# Reading a Binder Interface, One Substitution at a Time

The target is N-acetylmuramoyl-L-alanine amidase from Bacteroidota, possibly a single domain of it. Enzymes of this family cut the link between sugar and peptide in bacterial cell walls. Every structure and every binding outcome below is computed; none has been measured in a laboratory.

Target sequence: MTREKDTSLSMNERMLMIKKEDPDFLISIHLNSSSKDSIKGVSTYYRHIGFRPLTQFILTEMLKLKLDNFGNIGSFNFTLNAPTDYPNCLVEVAFLSNKEDEQHIMNPKFHKEVATQITKGIKNWLKSMR

The binder is a minibinder of 81 residues.

Starting binder sequence: MLEEIRVLGRPAYLARVDGRGALDIFFPPRAPDAEVYQVVVRVDGELLAVTPILYASDSEEEVRRKREAALRLLRELVRRR

Structure prediction before any mutation:
């Protein structure tokens, strides 16, 4: 590739900015669609096992939407999950095709439902730590 | 491509991330020429990031629609704080 790709923030630069904000926890949300893959549904990802309860609480609430369960998955693939000094969770909302994805991705009601369920999962997690 | 935006009155940025078309929306922005992320430090200490996944095959219209969808979801998350 002959084009300069350095027009965006690198992942390391993103992690540095996040570290400077000193958050109590991080929720990263991926909205993913692919016309070529059969990946579908919702999944949550943790890297450090101590954060699995957070990711499970969020997945549990997300499954109340009519989305397929792809699972609560331990993974080293997400740099945003690497820090150990604050809990973090990556939520992937994956759709089957551009047609179904466009209906869900463009639907303001779906966005409200997703935001409600993620927020509820976080609240339930916080309660569980008392 | 970097764009300064606002999410419910808060400054934020849209940028393309290395990693083949990920687009992150963050708050508050710390690098105006780069992809931004959302930080909700003092409400509940929550940091939010919403990333529409972009592919090299996406048209300009598909990119715009995905960006708009990510912004809408982010607004709904911020509103529930």
């Amino acid at each position: 590739m002959t084009r300069e790709k350095d027009t965006s923030l690198s992942m390391n630069e993103r992690m540095l900015m996040i570290k400077k904000e000193d958050p109590d926890f991080l929720i990263s949300i991926h909205l993913n669609s692919s016309s070529k893959d059969s990946i579908k549904g919702v999944s949550t990802y943790y890297r450090h096992i101590g954060f699995r309860p957070l990711t499970q609480f969020i997945l549990t609430e997300m499954l109340k939407l009519k989305l397929d369960n792809f699972g609560n998955i331990g993974s080293f693939n997400f740099t945003l999950n690497a820090p150990t000094d604050y809990p973090n969770c990556l939520v992937e909302v994956a759709f089957l095709s551009n047609k179904e994805d466009e209906q869900h991705i463009m639907n303001p009601k779906f966005h409200k439902e997703v935001a409600t369920q993620i927020t509820k999962g976080i609240k339930n997690w916080l309660k569980s730590m008392r | 491509m970097l764009e300064e935006i606002r999410v419910l009155g808060r400054p934020a940025y849209l940028a393309r991330v290395d990693g083949r078309g990920a687009l992150d929306i963050f708050f508050p922005p710390r690098a105006p020429d780069a992809e931004v992320y959302q930080v909700v430090v003092r409400v509940d200490g929550e940091l939010l990031a919403v990333t529409p996944i972009l592919y090299a095959s996406d048209s300009e219209e598909e990119v715009r629609r995905k960006r708009e969808a990510a912004l809408r979801l982010l607004r709904e998350l911020v509103r529930r704080r």

The site on the target combines a strand, F25 to N32, with helical surface on either side. One helix supplies R14, I18 and E21; another runs from H111 to L126. The strand offers its backbone edge and greasy side chains, while the helices mix greasy patches with charge.

The starting binder lays its strand 4, residues E46 to I53, along the target's strand, forming backbone hydrogen bonds. Its helix 1 rests L73 and L77 on target residues such as V114, A115 and I118. Each step below tests a change against the parent sequence, the best design so far.

## Step 1: G21R

Does G21R give this binder better affinity for the target than the parent sequence has? G21 sits in a binder loop and has no steady contact with the target. The substitution swaps the smallest residue for a long, positively charged one.

Prediction: Yes, better affinity, by a plain margin. R21 is carried forward. It makes no steady contact with the target either, so the contacts do not explain the gain.

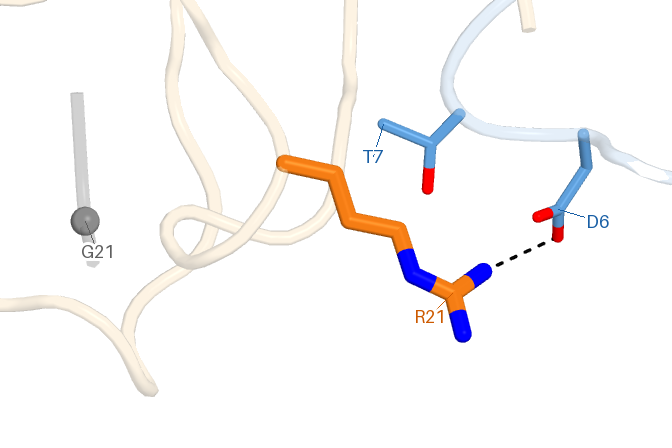
Close-up of G21R with the old binder laid onto the new pose, near target residues D6 and T7; old side chain gray, new one orange, target residues blue. Each close-up shows one of several predicted models, with close polar atoms joined by dashes; the text follows the consensus of the predictions, so the two can differ.

## Step 2: L47N

Relative to the parent sequence, would L47N be expected to raise or lower binding? L47, on binder strand 4, nestles against I18, E21, P23 and L26 of the target, and its backbone pairs with F25 and I27.

Prediction: Lower it, most likely, and by a lot. The parent stays. The model finds no reliable placement for N47. A likely reason is that polar asparagine is a poor replacement for leucine in a largely greasy pocket.

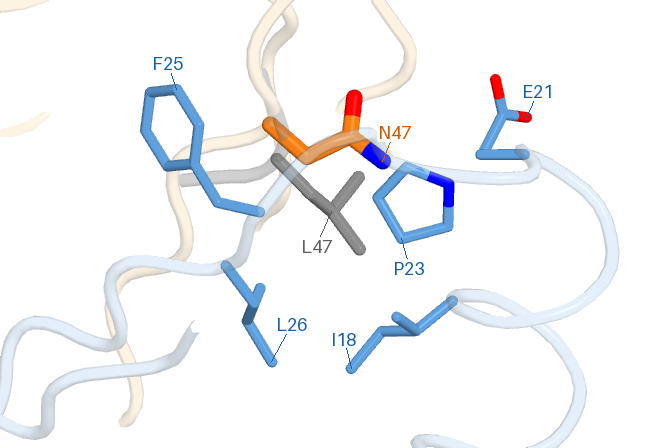
Close-up of L47N with target residues I18, E21, P23, F25 and L26.

## Step 3: G45D

Does G45D help or harm the binder's binding? G45 lies in the loop just before strand 4, where its backbone hydrogen-bonds with the backbone of the target's D24.

Prediction: Harms, severely. The parent is kept. No trustworthy pose emerges for D45, but the substitution brings a negative charge to a spot beside an acidic target residue, and repulsion is a reasonable inference.

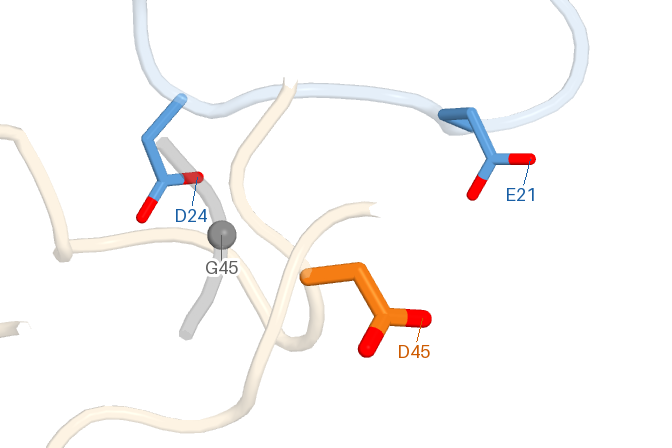
Close-up of G45D with target residues E21 and D24.

## Step 4: A69R

Is this binder improved by A69R? A69 is on binder helix 1, only lightly touching the target's L31, I105, M106 and H111.

Prediction: It appears not; binding worsens greatly, and the parent stands. The new side chain cannot be placed with confidence. Arginine is far larger than alanine, so it may simply not fit where the helix runs close to the target.

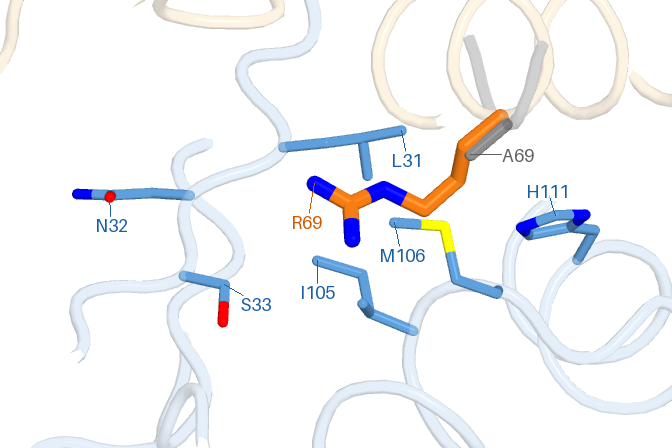
Close-up of A69R, laid onto the earlier design's pose, with target residues L31, N32, S33, I105, M106 and H111.

## Step 5: Y13F

Does Y13F give this binder better affinity than the parent sequence has? Y13, on binder strand 2, rests against M17 of the target. Phenylalanine keeps the aromatic ring and drops only the hydroxyl.

Prediction: No, poorer affinity, by a plain margin. The parent is unchanged. The pose around F13 is uncertain. The hydroxyl seems to matter, yet the contacts do not show what it does.

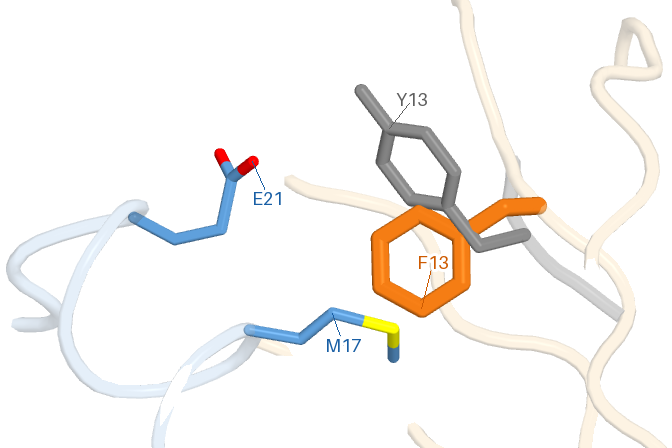
Close-up of Y13F with target residues M17 and E21.

## Step 6: E46W

Would E46W be expected to raise or lower binding to the target? E46 opens binder strand 4 and leans on F25 of the target. The substitution trades a negative charge for a large aromatic ring.

Prediction: Raise it, most likely, and by a large margin. W46 joins the parent. It keeps F25 and adds contact with T119, I122 and K123 on the target's helix. The binder's R80 also gains contacts with K112 and T116, plus a hydrogen bond from its backbone to K123. The likely reason is size: tryptophan covers greasy surface that glutamate leaves open.

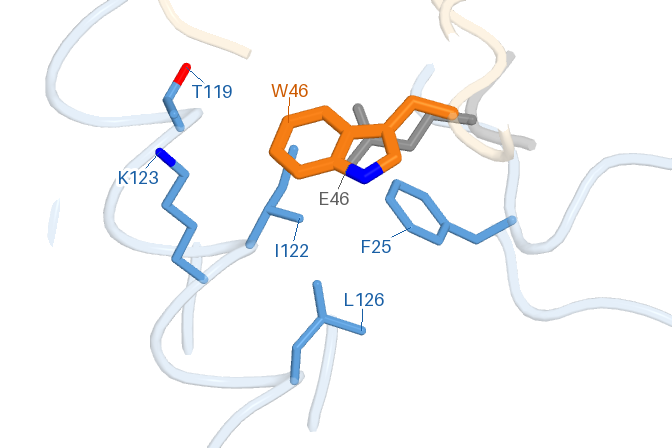
Close-up of E46W with target residues F25, T119, I122, K123 and L126.

## Step 7: L47V/A49R

Does L47V/A49R help or harm binding? Both positions are on binder strand 4. L47 still fills the pocket of I18, E21, P23 and L26, while A49 contributes backbone hydrogen bonds with I27 and I29.

Prediction: Neither, really. The parent stays. V47 retains P23 and L26 but gives up I18 and E21. R49 keeps the backbone pairing and adds a hydrogen bond to the target's S28. The pose shifts: the binder's R42 now reaches the backbone of D22, and E76 loses H111. Gains and losses may offset each other, though the pair cannot show what either substitution does alone.

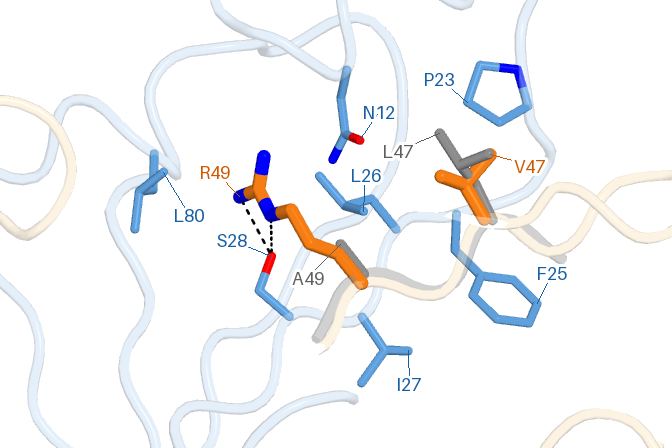
Close-up of L47V/A49R with target residues N12, P23, F25, L26, I27, S28 and L80.

## Step 8: I25V/T51P

Is this binder improved by I25V/T51P? I25, in a binder loop, grazes the target's N77 and F78. T51, on strand 4, pairs through its backbone with I29 and L31 and sits against H30.

Prediction: It appears not; binding falls sharply, and the parent remains. Neither new residue has a dependable pose. Proline is a plausible culprit, since its backbone has less hydrogen-bonding capacity and suits a paired strand badly, but the two changes were not separated.

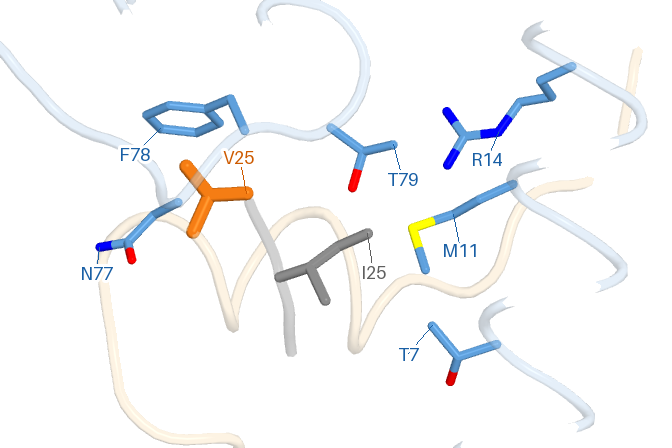
Close-up of I25V, laid onto the earlier design's pose, with target residues T7, M11, R14, N77, F78 and T79.

## Step 9: L47N

With W46 now in the parent sequence, does L47N give better affinity? L47 makes the same contacts as before: I18, E21, P23 and L26, plus the strand pairing.

Prediction: No, much poorer affinity. The parent holds. This time there is a pose to read: N47 keeps its backbone bonds with F25 and I27, but its side chain touches only P23. Elsewhere, I53 loses L31 and K66 loses its hydrogen bond to the backbone of S33. Lost greasy contact is the likely cause.

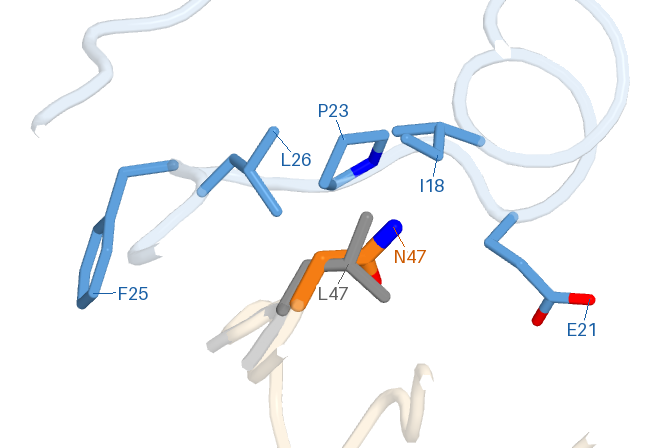
Close-up of L47N in the W46 parent, with target residues I18, E21, P23, F25 and L26.

## Step 10: D24P

Would D24P, in the binder, be expected to raise or lower binding? The binder's D24 is a loop residue with no steady contact with the target.

Prediction: Neither; it would likely leave binding unchanged. The parent stays as it is. P24 finds no steady contact either, which fits the flat result.

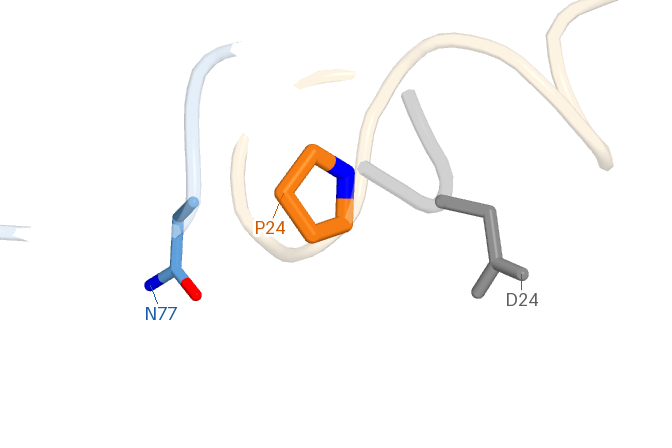
Close-up of the binder substitution D24P with target residue N77.

## Step 11: P52N/A70N

Does P52N/A70N help or harm? P52 is on binder strand 4 and A70 on helix 1; both only brush the target's L31.

Prediction: Neither, really, so the parent is retained. Both asparagines still graze L31, and N52 also grazes M106. Yet neighbouring I53 loses its contacts with H30 and L31, including a backbone hydrogen bond. From that loss alone one would have expected a poorer result, so the contacts do not account for the level outcome.

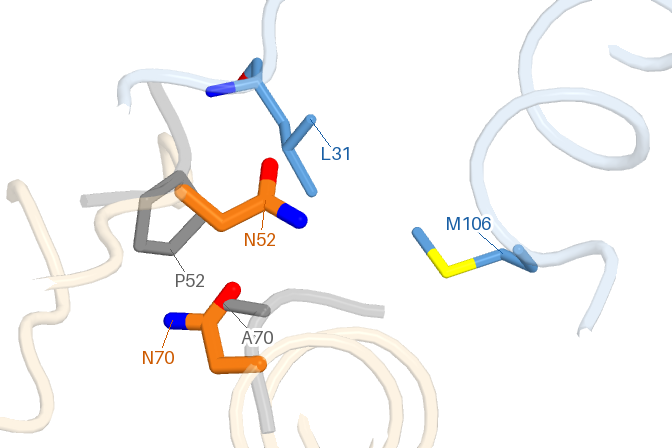
Close-up of P52N/A70N with target residues L31 and M106.

## Step 12: D24P/V40S

Is this binder improved by D24P/V40S? D24 is the loop residue already met, and V40 is on binder strand 3. Neither has a steady contact with the target.

Prediction: It appears so, by a plain margin, and both substitutions are carried forward. S40 hydrogen-bonds to the target's R14, and P24 now grazes E92. V17 gains M11, D18 gains a backbone bond with L9, and W46 reaches L126, while R42 loses its packing on E21. Since D24P alone changed nothing in this same parent, the gain seems to need V40S, alone or together with P24. A polar serine plausibly suits the charged arginine better than valine does.

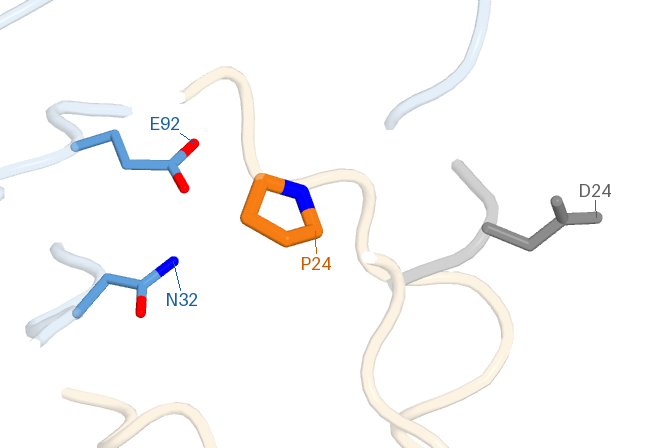
Close-up of D24P, with the old binder laid onto the new pose, near target residues N32 and E92.

## Step 13: G45D

In this newer parent sequence, does G45D give better affinity? G45 still pairs, backbone to backbone, with the target's D24.

Prediction: No, poorer affinity, by a plain margin. The parent stays. The backbone bond survives and the binder's P24 gains contact with Y45, but D45 places its negative charge close to that of D24. Like charges repelling is the natural inference.

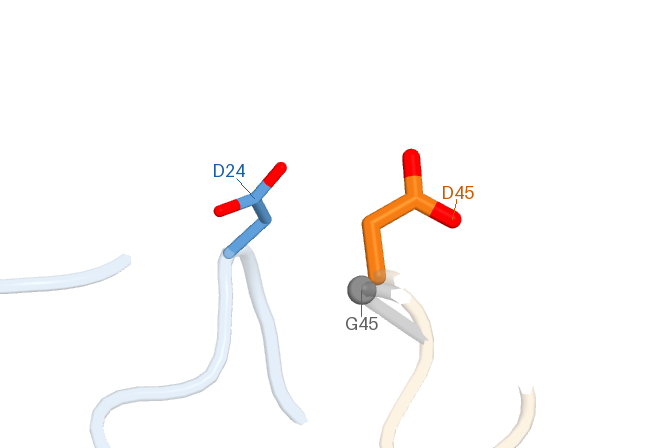
Close-up of G45D with target residue D24.

## Step 14: G45D/T51N

Would G45D/T51N be expected to raise or lower binding? G45 holds D24 as before, and T51 pairs with I29 and L31 while resting on H30.

Prediction: Lower it, most likely, and by a large margin. The parent is kept. D45 again crowds the acidic D24. N51 gains a hydrogen bond to H30 but loses the backbone bond with L31, and K66 lets go of the backbone of S33. The charge clash probably contributes; how much T51N adds is unresolved.

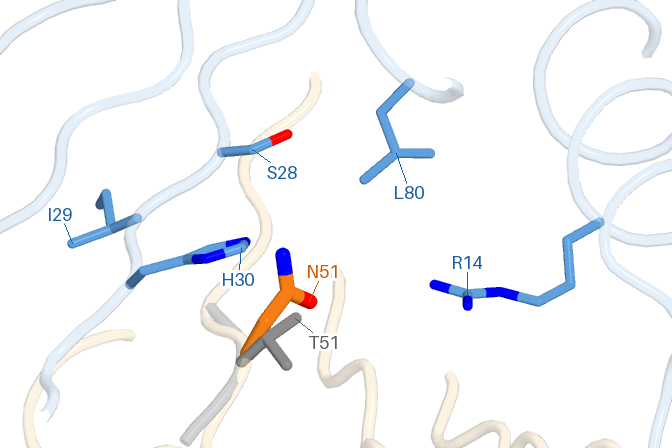
Close-up of T51N, from the paired substitution, with target residues R14, S28, I29, H30 and L80.

## Step 15: L47N

Does L47N help or harm in the parent that carries P24 and S40? L47 touches I18, P23 and L26 and keeps its strand pairing.

Prediction: Neither, really. The parent remains. Here N47 holds P23, L26 and the backbone bonds, loses I18, and forms a hydrogen bond to the target's E21. W46 gives up L126, while R42 regains E21. The new polar bond may offset the lost greasy contact, so the cost of this substitution appears to depend on its surroundings.

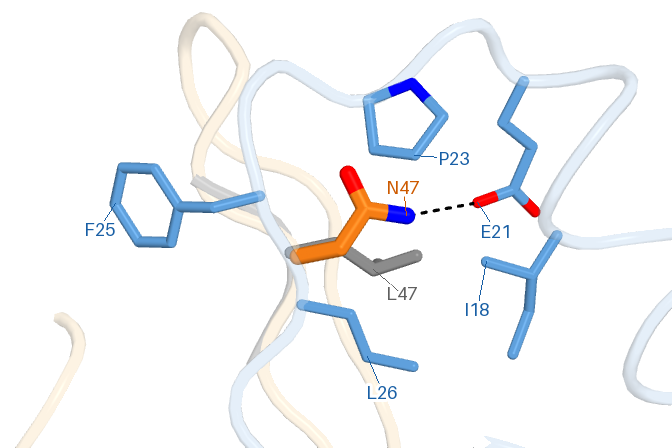
Close-up of L47N in the P24 and S40 parent, with target residues I18, E21, P23, F25 and L26.

## Step 16: T51N/L77V

Is this binder improved by T51N/L77V? T51 has the strand pairing described above; L77, on helix 1, covers A115 and I118.

Prediction: It appears not; nothing much changes, and the parent stands. N51 trades its backbone bond with L31 for a hydrogen bond to H30. The shorter V77 keeps A115 but misses I118. I53 also loses contacts, while L2, V17 and Q38 gain some with L9 or R14. These shifts may balance, but the separate effects are unknown.

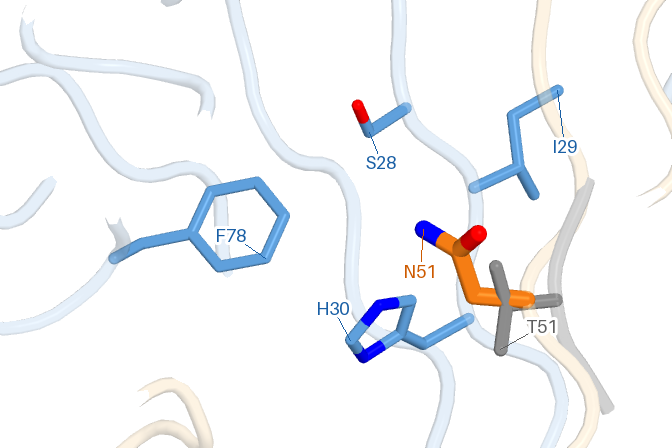
Close-up of T51N, from the paired substitution, with target residues S28, I29, H30 and F78.

## Step 17: S40N/R42K

Does S40N/R42K give this binder better affinity? Both residues are on binder strand 3. S40 hydrogen-bonds to R14, and the side chain of R42 hydrogen-bonds to the backbone of E21.

Prediction: No, poorer affinity, by a plain margin. The parent is unchanged. K42 preserves the bond to E21, but N40 merely grazes R14. The lost hydrogen bond at position 40 is the likelier reason, though the pair does not prove it.

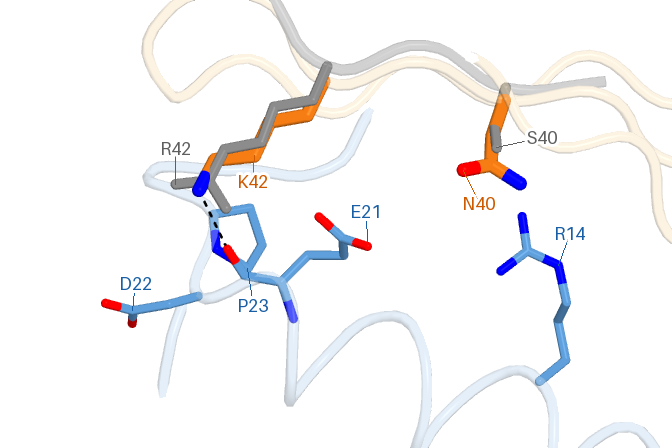
Close-up of S40N/R42K with target residues R14, E21, D22 and P23.

## Step 18: P24E/W46E

Would P24E/W46E be expected to raise or lower binding? The binder's P24 grazes E92, and W46 spreads over F25, T119, I122, K123 and L126.

Prediction: Lower it, most likely, and drastically. The parent stays. Neither glutamate has a reliable pose. Losing the broad aromatic contact at 46 is the likely main cost, in keeping with the earlier gain from E46W, but P24E may contribute too.

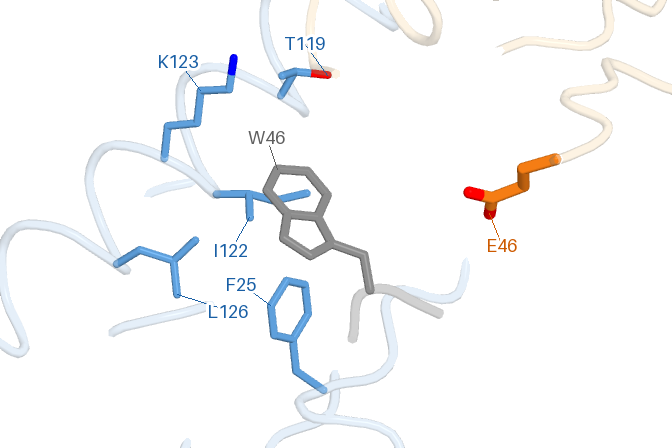
Close-up of W46E, laid onto the earlier design's pose, with target residues F25, T119, I122, K123 and L126.

## The final design

The best design is the one from Step 12, which carries G21R, E46W, D24P and V40S. It is predicted to bind far better than the starting binder, and its modelled interface is confident.

Final binder sequence: MLEEIRVLGRPAYLARVDGRRALPIFFPPRAPDAEVYQVSVRVDGWLLAVTPILYASDSEEEVRRKREAALRLLRELVRRR

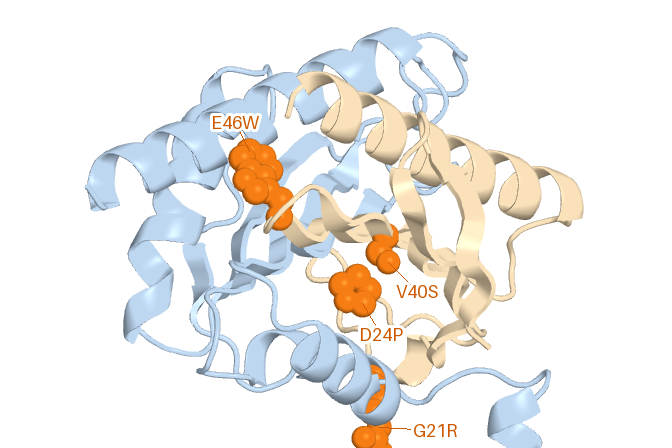
The whole final complex, target pale blue and binder pale orange, with the side chains that differ from the start as orange spheres.

## What this target wants from a binder

The predictions favor a binder strand that pairs cleanly with the target's F25 to L31. At position 51, proline is best avoided, though it was tried only alongside another change; asparagine passed in one pair and not in another.

Position 46 wants a large aromatic side chain to cover F25 and the helix from T119 to L126. Position 47 favors a greasy residue against I18, P23 and L26. Asparagine there was costly in two parents and neutral in a third, where it bonded to E21.

Position 45 is best left as glycine, because aspartate beside the target's acidic D24 fared badly every time. Position 40 appears to suit a small polar residue that can bond to R14. On the helix, position 69 should stay small, while L73 and L77 supply greasy contact. Position 13 favors tyrosine over phenylalanine, and position 21 favors arginine over glycine, both for reasons the contacts leave open.